Interviewer: The target is the Antitoxin SocA-like Panacea domain-containing protein, with the sequence: MNDDILKIKAALLYVVSAFEGVDILRTFKILYFANKEHLALYGRPIIKDEFYALQNGPVPSKIYDAVKLAQGKANAFQTDEIKELANSIIAGGEDDLNYVIYGKQAPDMDELSKSDVVCLNKSIAESKDLSFKQLSDKSHDYAWDKAWKLQPASKMDILDIARAAGVSDEMSAYIKEQSEIDAILS

The starting binder is: QIEALEERRKELVDELMQLIEDYENNDDDDDDDDNEDMIMLLSFAALDVNKFFDELIAQVKQQQQQ

The predicted pose of the binder on its target:
Amino acid sequence: MNDDILKIKAALLYVVSAFEGVDILRTFKILYFANKEHLALYGRPIIKDEFYALQNGPVPSKIYDAVKLAQGKANAFQTDEIKELANSIIAGGEDDLNYVIYGKQAPDMDELSKSDVVCLNKSIAESKDLSFKQLSDKSHDYAWDKAWKLQPASKMDILDIARAAGVSDEMSAYIKEQSEIDAILS
Amino acid sequence: QIEALEERRKELVDELMQLIEDYENNDDDDDDDDNEDMIMLLSFAALDVNKFFDELIAQVKQQQQQ
Repeated sequence: MNDDILKIKAALLYVVSAFEGVDILRTFKILYFANKEHLALYGRPIIKDEFYALQNGPVPSKIYDAVKLAQGKANAFQTDEIKELANSIIAGGEDDLNYVIYGKQAPDMDELSKSDVVCLNKSIAESKDLSFKQLSDKSHDYAWDKAWKLQPASKMDILDIARAAGVSDEMSAYIKEQSEIDAILS
Repeated sequence: QIEALEERRKELVDELMQLIEDYENNDDDDDDDDNEDMIMLLSFAALDVNKFFDELIAQVKQQQQQ
């Protein structure tokens, strides 16, 4: 099993387990804000999912696929990795538009560092009482806007996310080098 | 071939965004929930299109490198 997907699963379950049913928009935004802050503070994201700039804000690609699969949608990607994520959650509701997520298992805390958990907790606390509009507006940062203006629903660039978080030039150069190394190793 | 695929992707996404804009401008208070629901569905459809073309173009590039 890919270590990257196991960490995504742990972070997803950590977030959804903090609620008694949490909607998809709130879940995606909590993960985005935690990822953005961790990237700014430590030069790496919590999860290596790709965020896409949708009208209501950033959406993590693999987690989105897992939610679609958990809902039983025919067009869901069904790789072993996406199945691993999907089998860990219940994507409930009576129709496609009522996306409430529950965890079916506890998060594997061995996959989450102390810094990961601190950022996740802060994002949960800051986000849980915000409305959909407030979460959406907050997520329309520099990185979202740049991707959206190039093409709606396109992939957000990690360096733009770092810039939106206010990182120094030195941290930006570090993140760029790490991103280039990751691309070579992929 | 890749340029043609990118052009087709842009056409599909542009059509979806036009539909979203049409629903945003349909200011009938009786149907606000239906409009918000449709905008959300169309937004996810645009994501699905972009992910589909990302995969298709990656496959074409792989074939061209062999």

Designer: All structures and binding effects here are model predictions, so experiments might show something different.

Interviewer: Is the I39V/L47A/D48V variant a poorer binder than the starting sequence?

Designer: Yes, it is predicted to be far poorer. Binder Leu47 sits against target Tyr52, Leu54, Val59 and Tyr64, while binder Asp48 hydrogen-bonds to that Tyr64 and forms a salt bridge with target Lys68. Alanine probably leaves a gap, and valine cannot make those polar bonds. The variant has no reliable modelled placement, so this is inference.

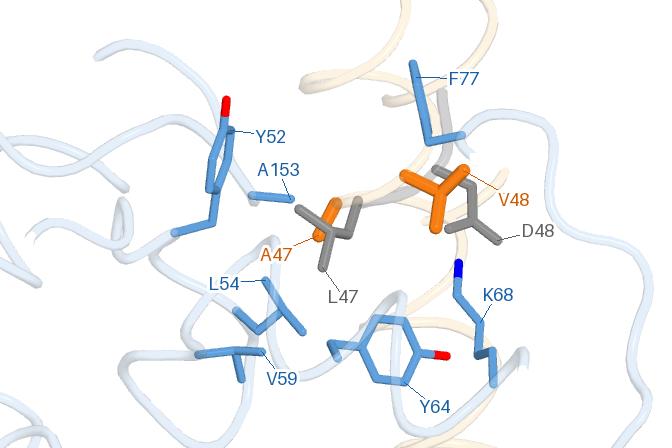
L47A and D48V near target Tyr52, Tyr64 and Lys68, with old side chains gray, new ones orange and target residues blue. In every panel, a dashed line is a polar contact in that particular model; the text goes by what most predictions agree on, which may be fewer bonds.

Interviewer: Weaker or stronger: the binder with K10D/M17L/E24D?

Designer: Weaker, as modelled, so the parent sequence stays. In the binder's first helix, Asp10 gains a hydrogen bond to target Gln151, but Leu17 loses methionine's contact with target Trp148, and Asp24 lets go of target Gln55. Binder Asp54 also loses its bond to target Tyr52.

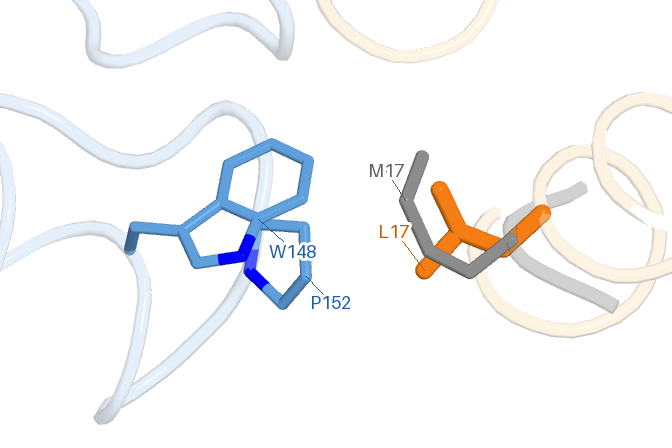
M17L beside target Trp148 and Pro152.

Interviewer: Does D31N make this a better binder?

Designer: No, it is predicted to be no different and is not kept. This binder loop position makes no lasting target contact, whether charged or neutral.

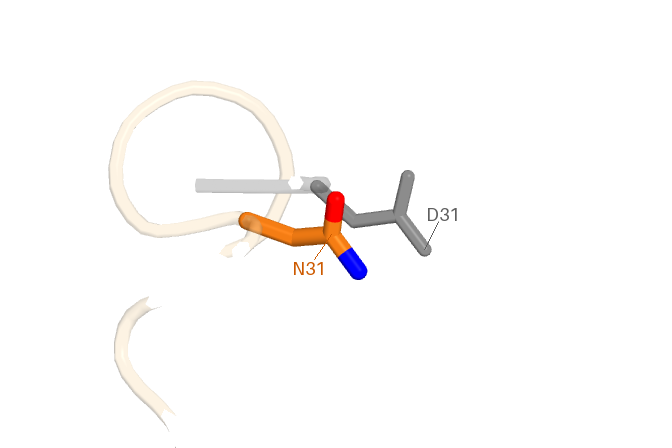
D31N, with no target residue near enough to draw.

Interviewer: Is R9S/V13I/K51V a poorer binder than the parent sequence?

Designer: Yes, poorer by prediction. Binder Lys51 lies against target Tyr52, hydrogen-bonds to target Ser61 and pairs with target Asp65. Valine lacks both the reach and the charge, a plausible cause, though the substitutions come together and the new arrangement is uncertain.

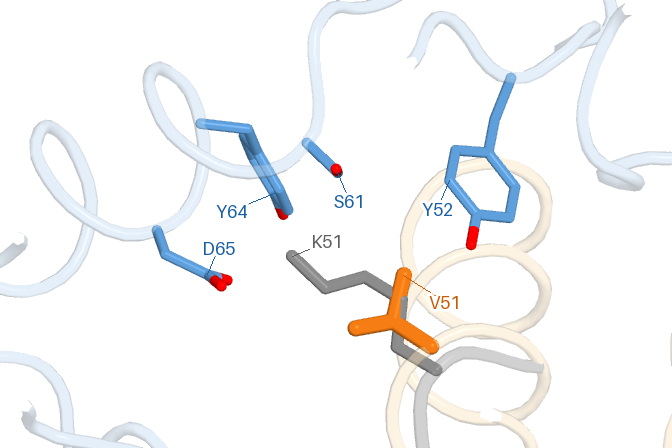
K51V with target Tyr52, Ser61 and Asp65.

Interviewer: Weaker or stronger with E24Y/A46L/D48N?

Designer: Weaker, the prediction says, with no dependable structure. Asparagine cannot reproduce binder Asp48's salt bridge to target Lys68. Bulkier side chains might also fit badly where binder Glu24 bonds to target Gln55 and binder Ala46 grazes target Ala153.

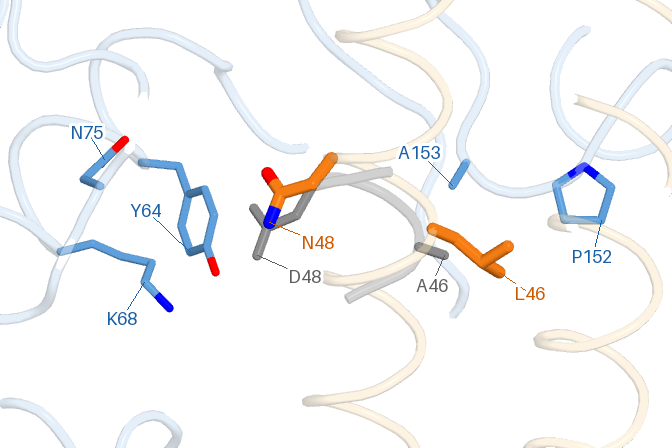
D48N and A46L near target Tyr64, Lys68 and Ala153.

Interviewer: Does E24D alone improve the binder?

Designer: No, computed binding is about the same, and Glu24 stays. The shorter acid loses the hydrogen bond to target Gln55, so that bond seems dispensable. This points to K10D, M17L or the combination for the second round's decline.

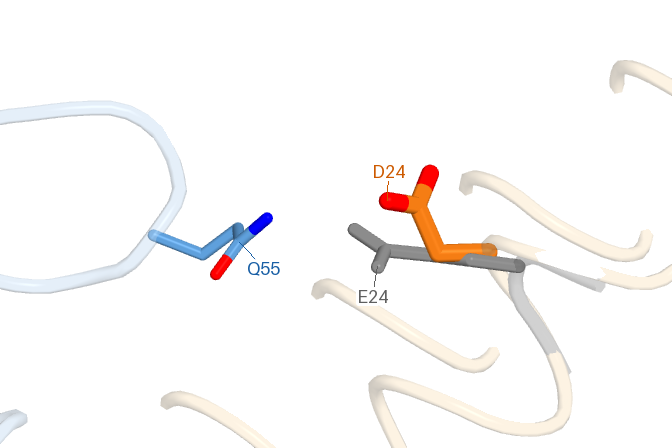
E24D beside target Gln55.

Interviewer: Is the L47N variant a poorer binder?

Designer: Yes, it is expected to be far poorer, and this substitution stands alone. The complex cannot be modelled with confidence, but a polar amide probably suits the greasy patch of target Tyr52, Leu54, Val59 and Tyr64 badly, since burying it costs hydrogen bonds to water.

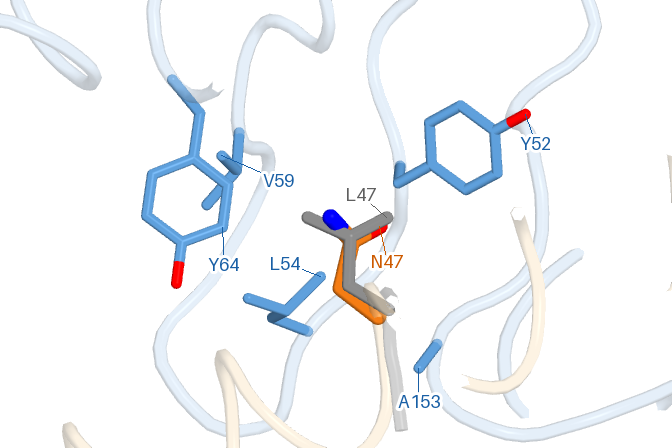
L47N among target Tyr52, Leu54, Val59 and Tyr64.

Interviewer: Weaker or stronger: the binder with I39K/A46L/K51H?

Designer: Predicted weaker, with its placement unresolved. Histidine is shorter than lysine and mostly neutral, so it likely gives up binder Lys51's salt bridge to target Asp65. The other substitutions, near target Gln55 and Ala153, may contribute.

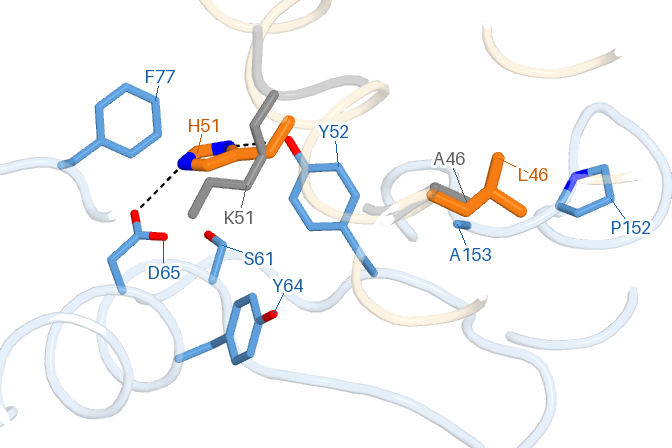
K51H and A46L near target Ser61, Asp65 and Ala153.

Interviewer: Does K10G/L41M/D54E make it a better binder?

Designer: No, it is no different as modelled, so none is carried forward. Binder Glu54 preserves the hydrogen bond to target Tyr52 and also rests against it, and binder Asp48 gains a bond to target Asn75. Meanwhile, binder Met41 only brushes target Leu97, which leucine met more fully. These shifts may cancel or simply matter little.

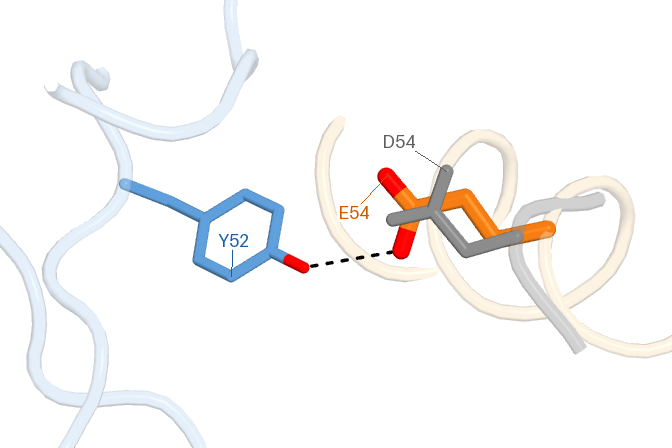
D54E beside target Tyr52.

Interviewer: Is K10F/L41M/L47A poorer than the parent sequence?

Designer: Yes, far poorer in predicted binding, and without a trustworthy structure. L41M was tolerated in the previous combination, whereas both variants carrying L47A fare very badly. Too little bulk against the target's hydrophobic patch is the likeliest explanation, though K10F is not ruled out.

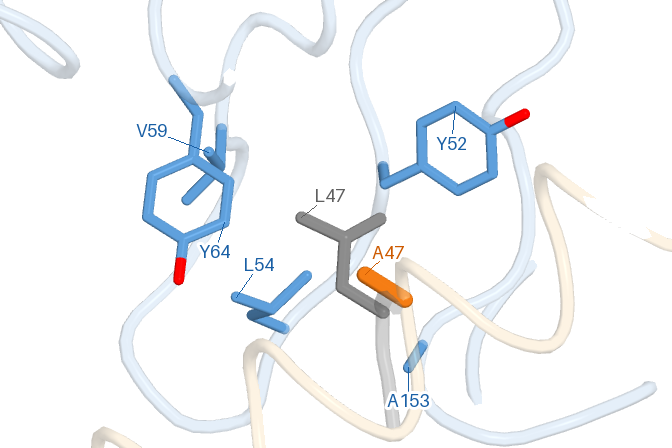
L47A facing target Tyr52, Leu54, Val59 and Tyr64.

Interviewer: Weaker or stronger with D48W/N50R/K51N?

Designer: Much weaker, by prediction. The binder loses its charged partners for target Lys68 and Asp65, along with its Asn50, which bonds to the backbone of target Pro152 and Ala153. Where the replacements would sit is unclear, and their effects cannot be separated.

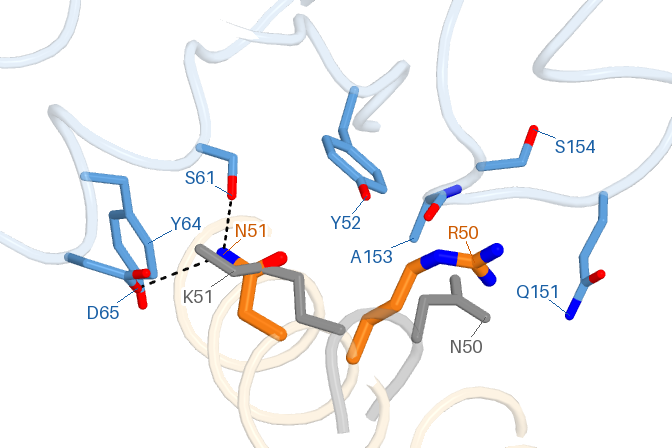
K51N and N50R near target Ser61, Asp65 and Ala153.

Interviewer: Does I39V/F44E/D54L make a better binder?

Designer: No, a far worse one as computed, with no settled binding position. Binder Phe44 covers target Leu54, Val59 and Tyr64, where a charged glutamate is probably costly. Leucine also cannot supply binder Asp54's hydrogen bond to target Tyr52.

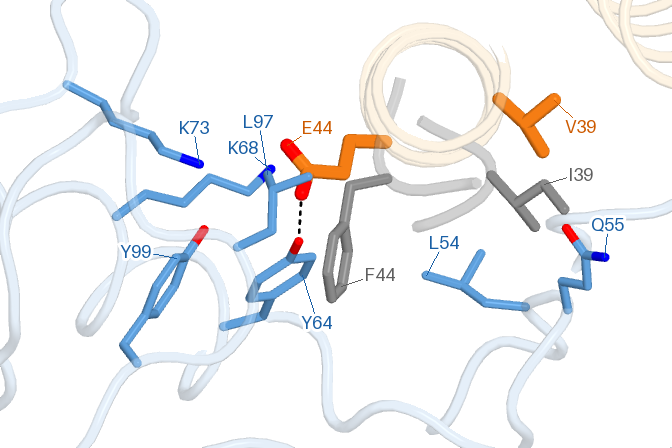
F44E and I39V near target Leu54, Gln55 and Tyr64.

Interviewer: Is the L47M variant a poorer binder than the parent sequence?

Designer: No, it is predicted to be far better, and it becomes the parent sequence. Binder Met47 keeps leucine's contacts and also reaches target Ser61, while binder Val13 settles against target Pro152. A longer, flexible, still nonpolar chain may fill the patch more closely.

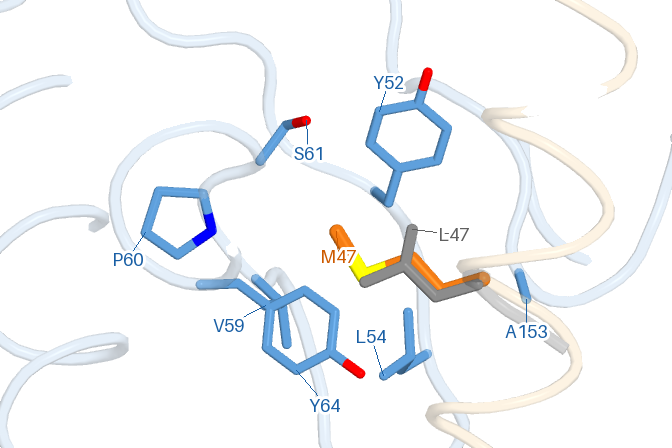
L47M among target Tyr52, Leu54, Val59, Ser61 and Tyr64.

Interviewer: Weaker or stronger: that binder with I39F/S43L/F44Y?

Designer: Far weaker in the prediction, so these are dropped. In this parent sequence, binder Phe44 also touches target Leu25 and Phe28. Tyrosine loses both, perhaps because its hydroxyl fits poorly there. Binder Leu43 leaves target Leu54 and joins binder Phe39 against target Gln55, whose bond to binder Glu24 disappears. Binder Val13 and Met40 lose contacts too, suggesting the added bulk shifts the interface.

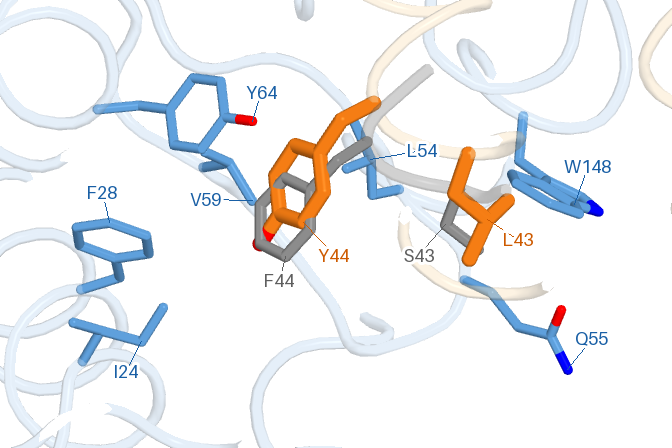
F44Y and S43L near target Phe28, Leu54 and Gln55.

Interviewer: Does R9Q/M17Q/N50S make this a better binder?

Designer: Yes, it is predicted to, and all three join L47M in the parent sequence. Binder Gln17 stays against target Trp148 and Pro152 while adding a hydrogen bond to target Gln55. Binder Ser50 keeps the backbone bond to target Ala153 but not Pro152, and binder Gln9 eases away from target Gln151. Elsewhere, binder Ile20 meets target Gln55, and binder Phe52 and Glu55 meet target Phe77. The gains presumably outweigh the losses, but no single substitution can take the credit.

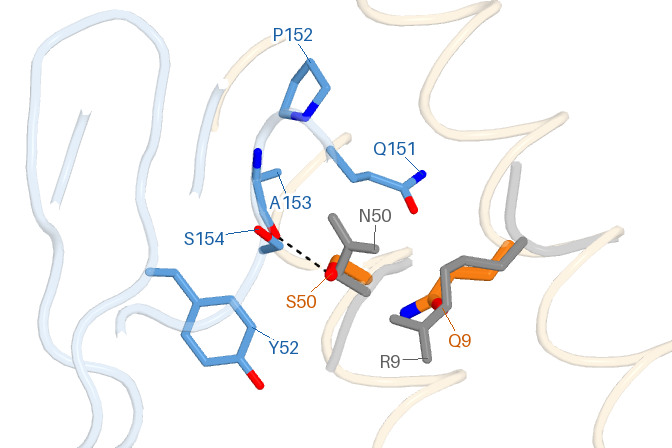
N50S and R9Q near target Gln151, Pro152 and Ala153.

Interviewer: Is E36Q/M40N/M47L a poorer binder?

Designer: No, an equivalent one as modelled, and it is not adopted. Binder Leu47 loses target Ser61, and the contacts with target Phe77 go. Binder Asn40 trades contact with target Leu25 and Leu97 for a hydrogen bond to target Asn56, while binder Phe44 gains target Leu25 and Tyr99. These may offset the return to leucine, or methionine's advantage may depend on its surroundings.

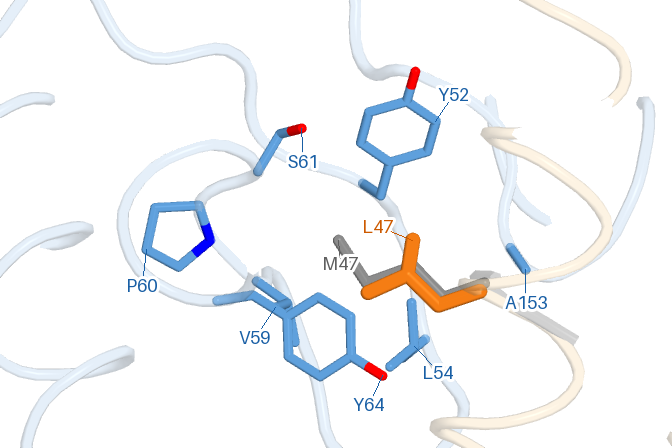
M47L among target Tyr52, Val59, Ser61 and Tyr64.

Interviewer: Which design comes out best overall?

Designer: The one with R9Q/M17Q/L47M/N50S, predicted to bind far better than the start, through a confidently modelled interface: QIEALEERQKELVDELQQLIEDYENNDDDDDDDDNEDMIMLLSFAAMDVSKFFDELIAQVKQQQQQ

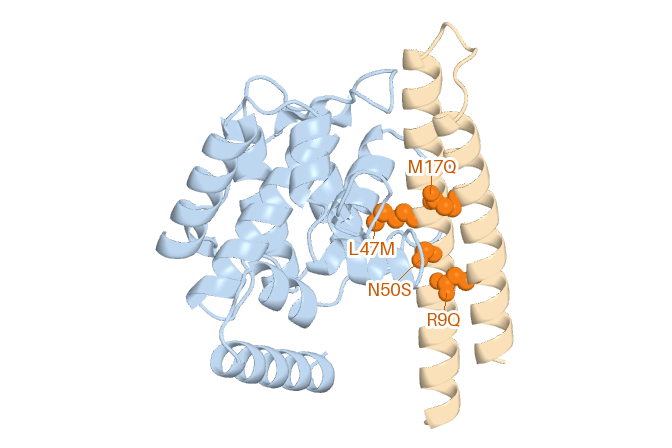
The final complex, with the target pale blue, the binder pale orange and the R9Q/M17Q/L47M/N50S side chains as orange spheres.

Interviewer: So what does this target want from a binder?

Designer: The predictions favor a nonpolar center on the binder's second helix, with Phe44 and Met47 against target Leu54, Val59 and Tyr64. Position 47 has the cleanest evidence: methionine does best when changed alone, leucine is workable, and asparagine fares very badly.

Around that center, on evidence from combined substitutions, they favor binder Asp48 for target Tyr64 and Lys68, binder Lys51 for target Ser61 and Asp65, and an acid at binder position 54 for target Tyr52. Binder Gln17 suits target Gln55, Trp148 and Pro152, and a small polar residue at binder position 50 suits the backbone of target Ala153.

They argue against shrinking binder position 47 or making it polar, putting charge at 44, adding bulk at 39, 43 and 44 together, and removing the charges at 48 and 51.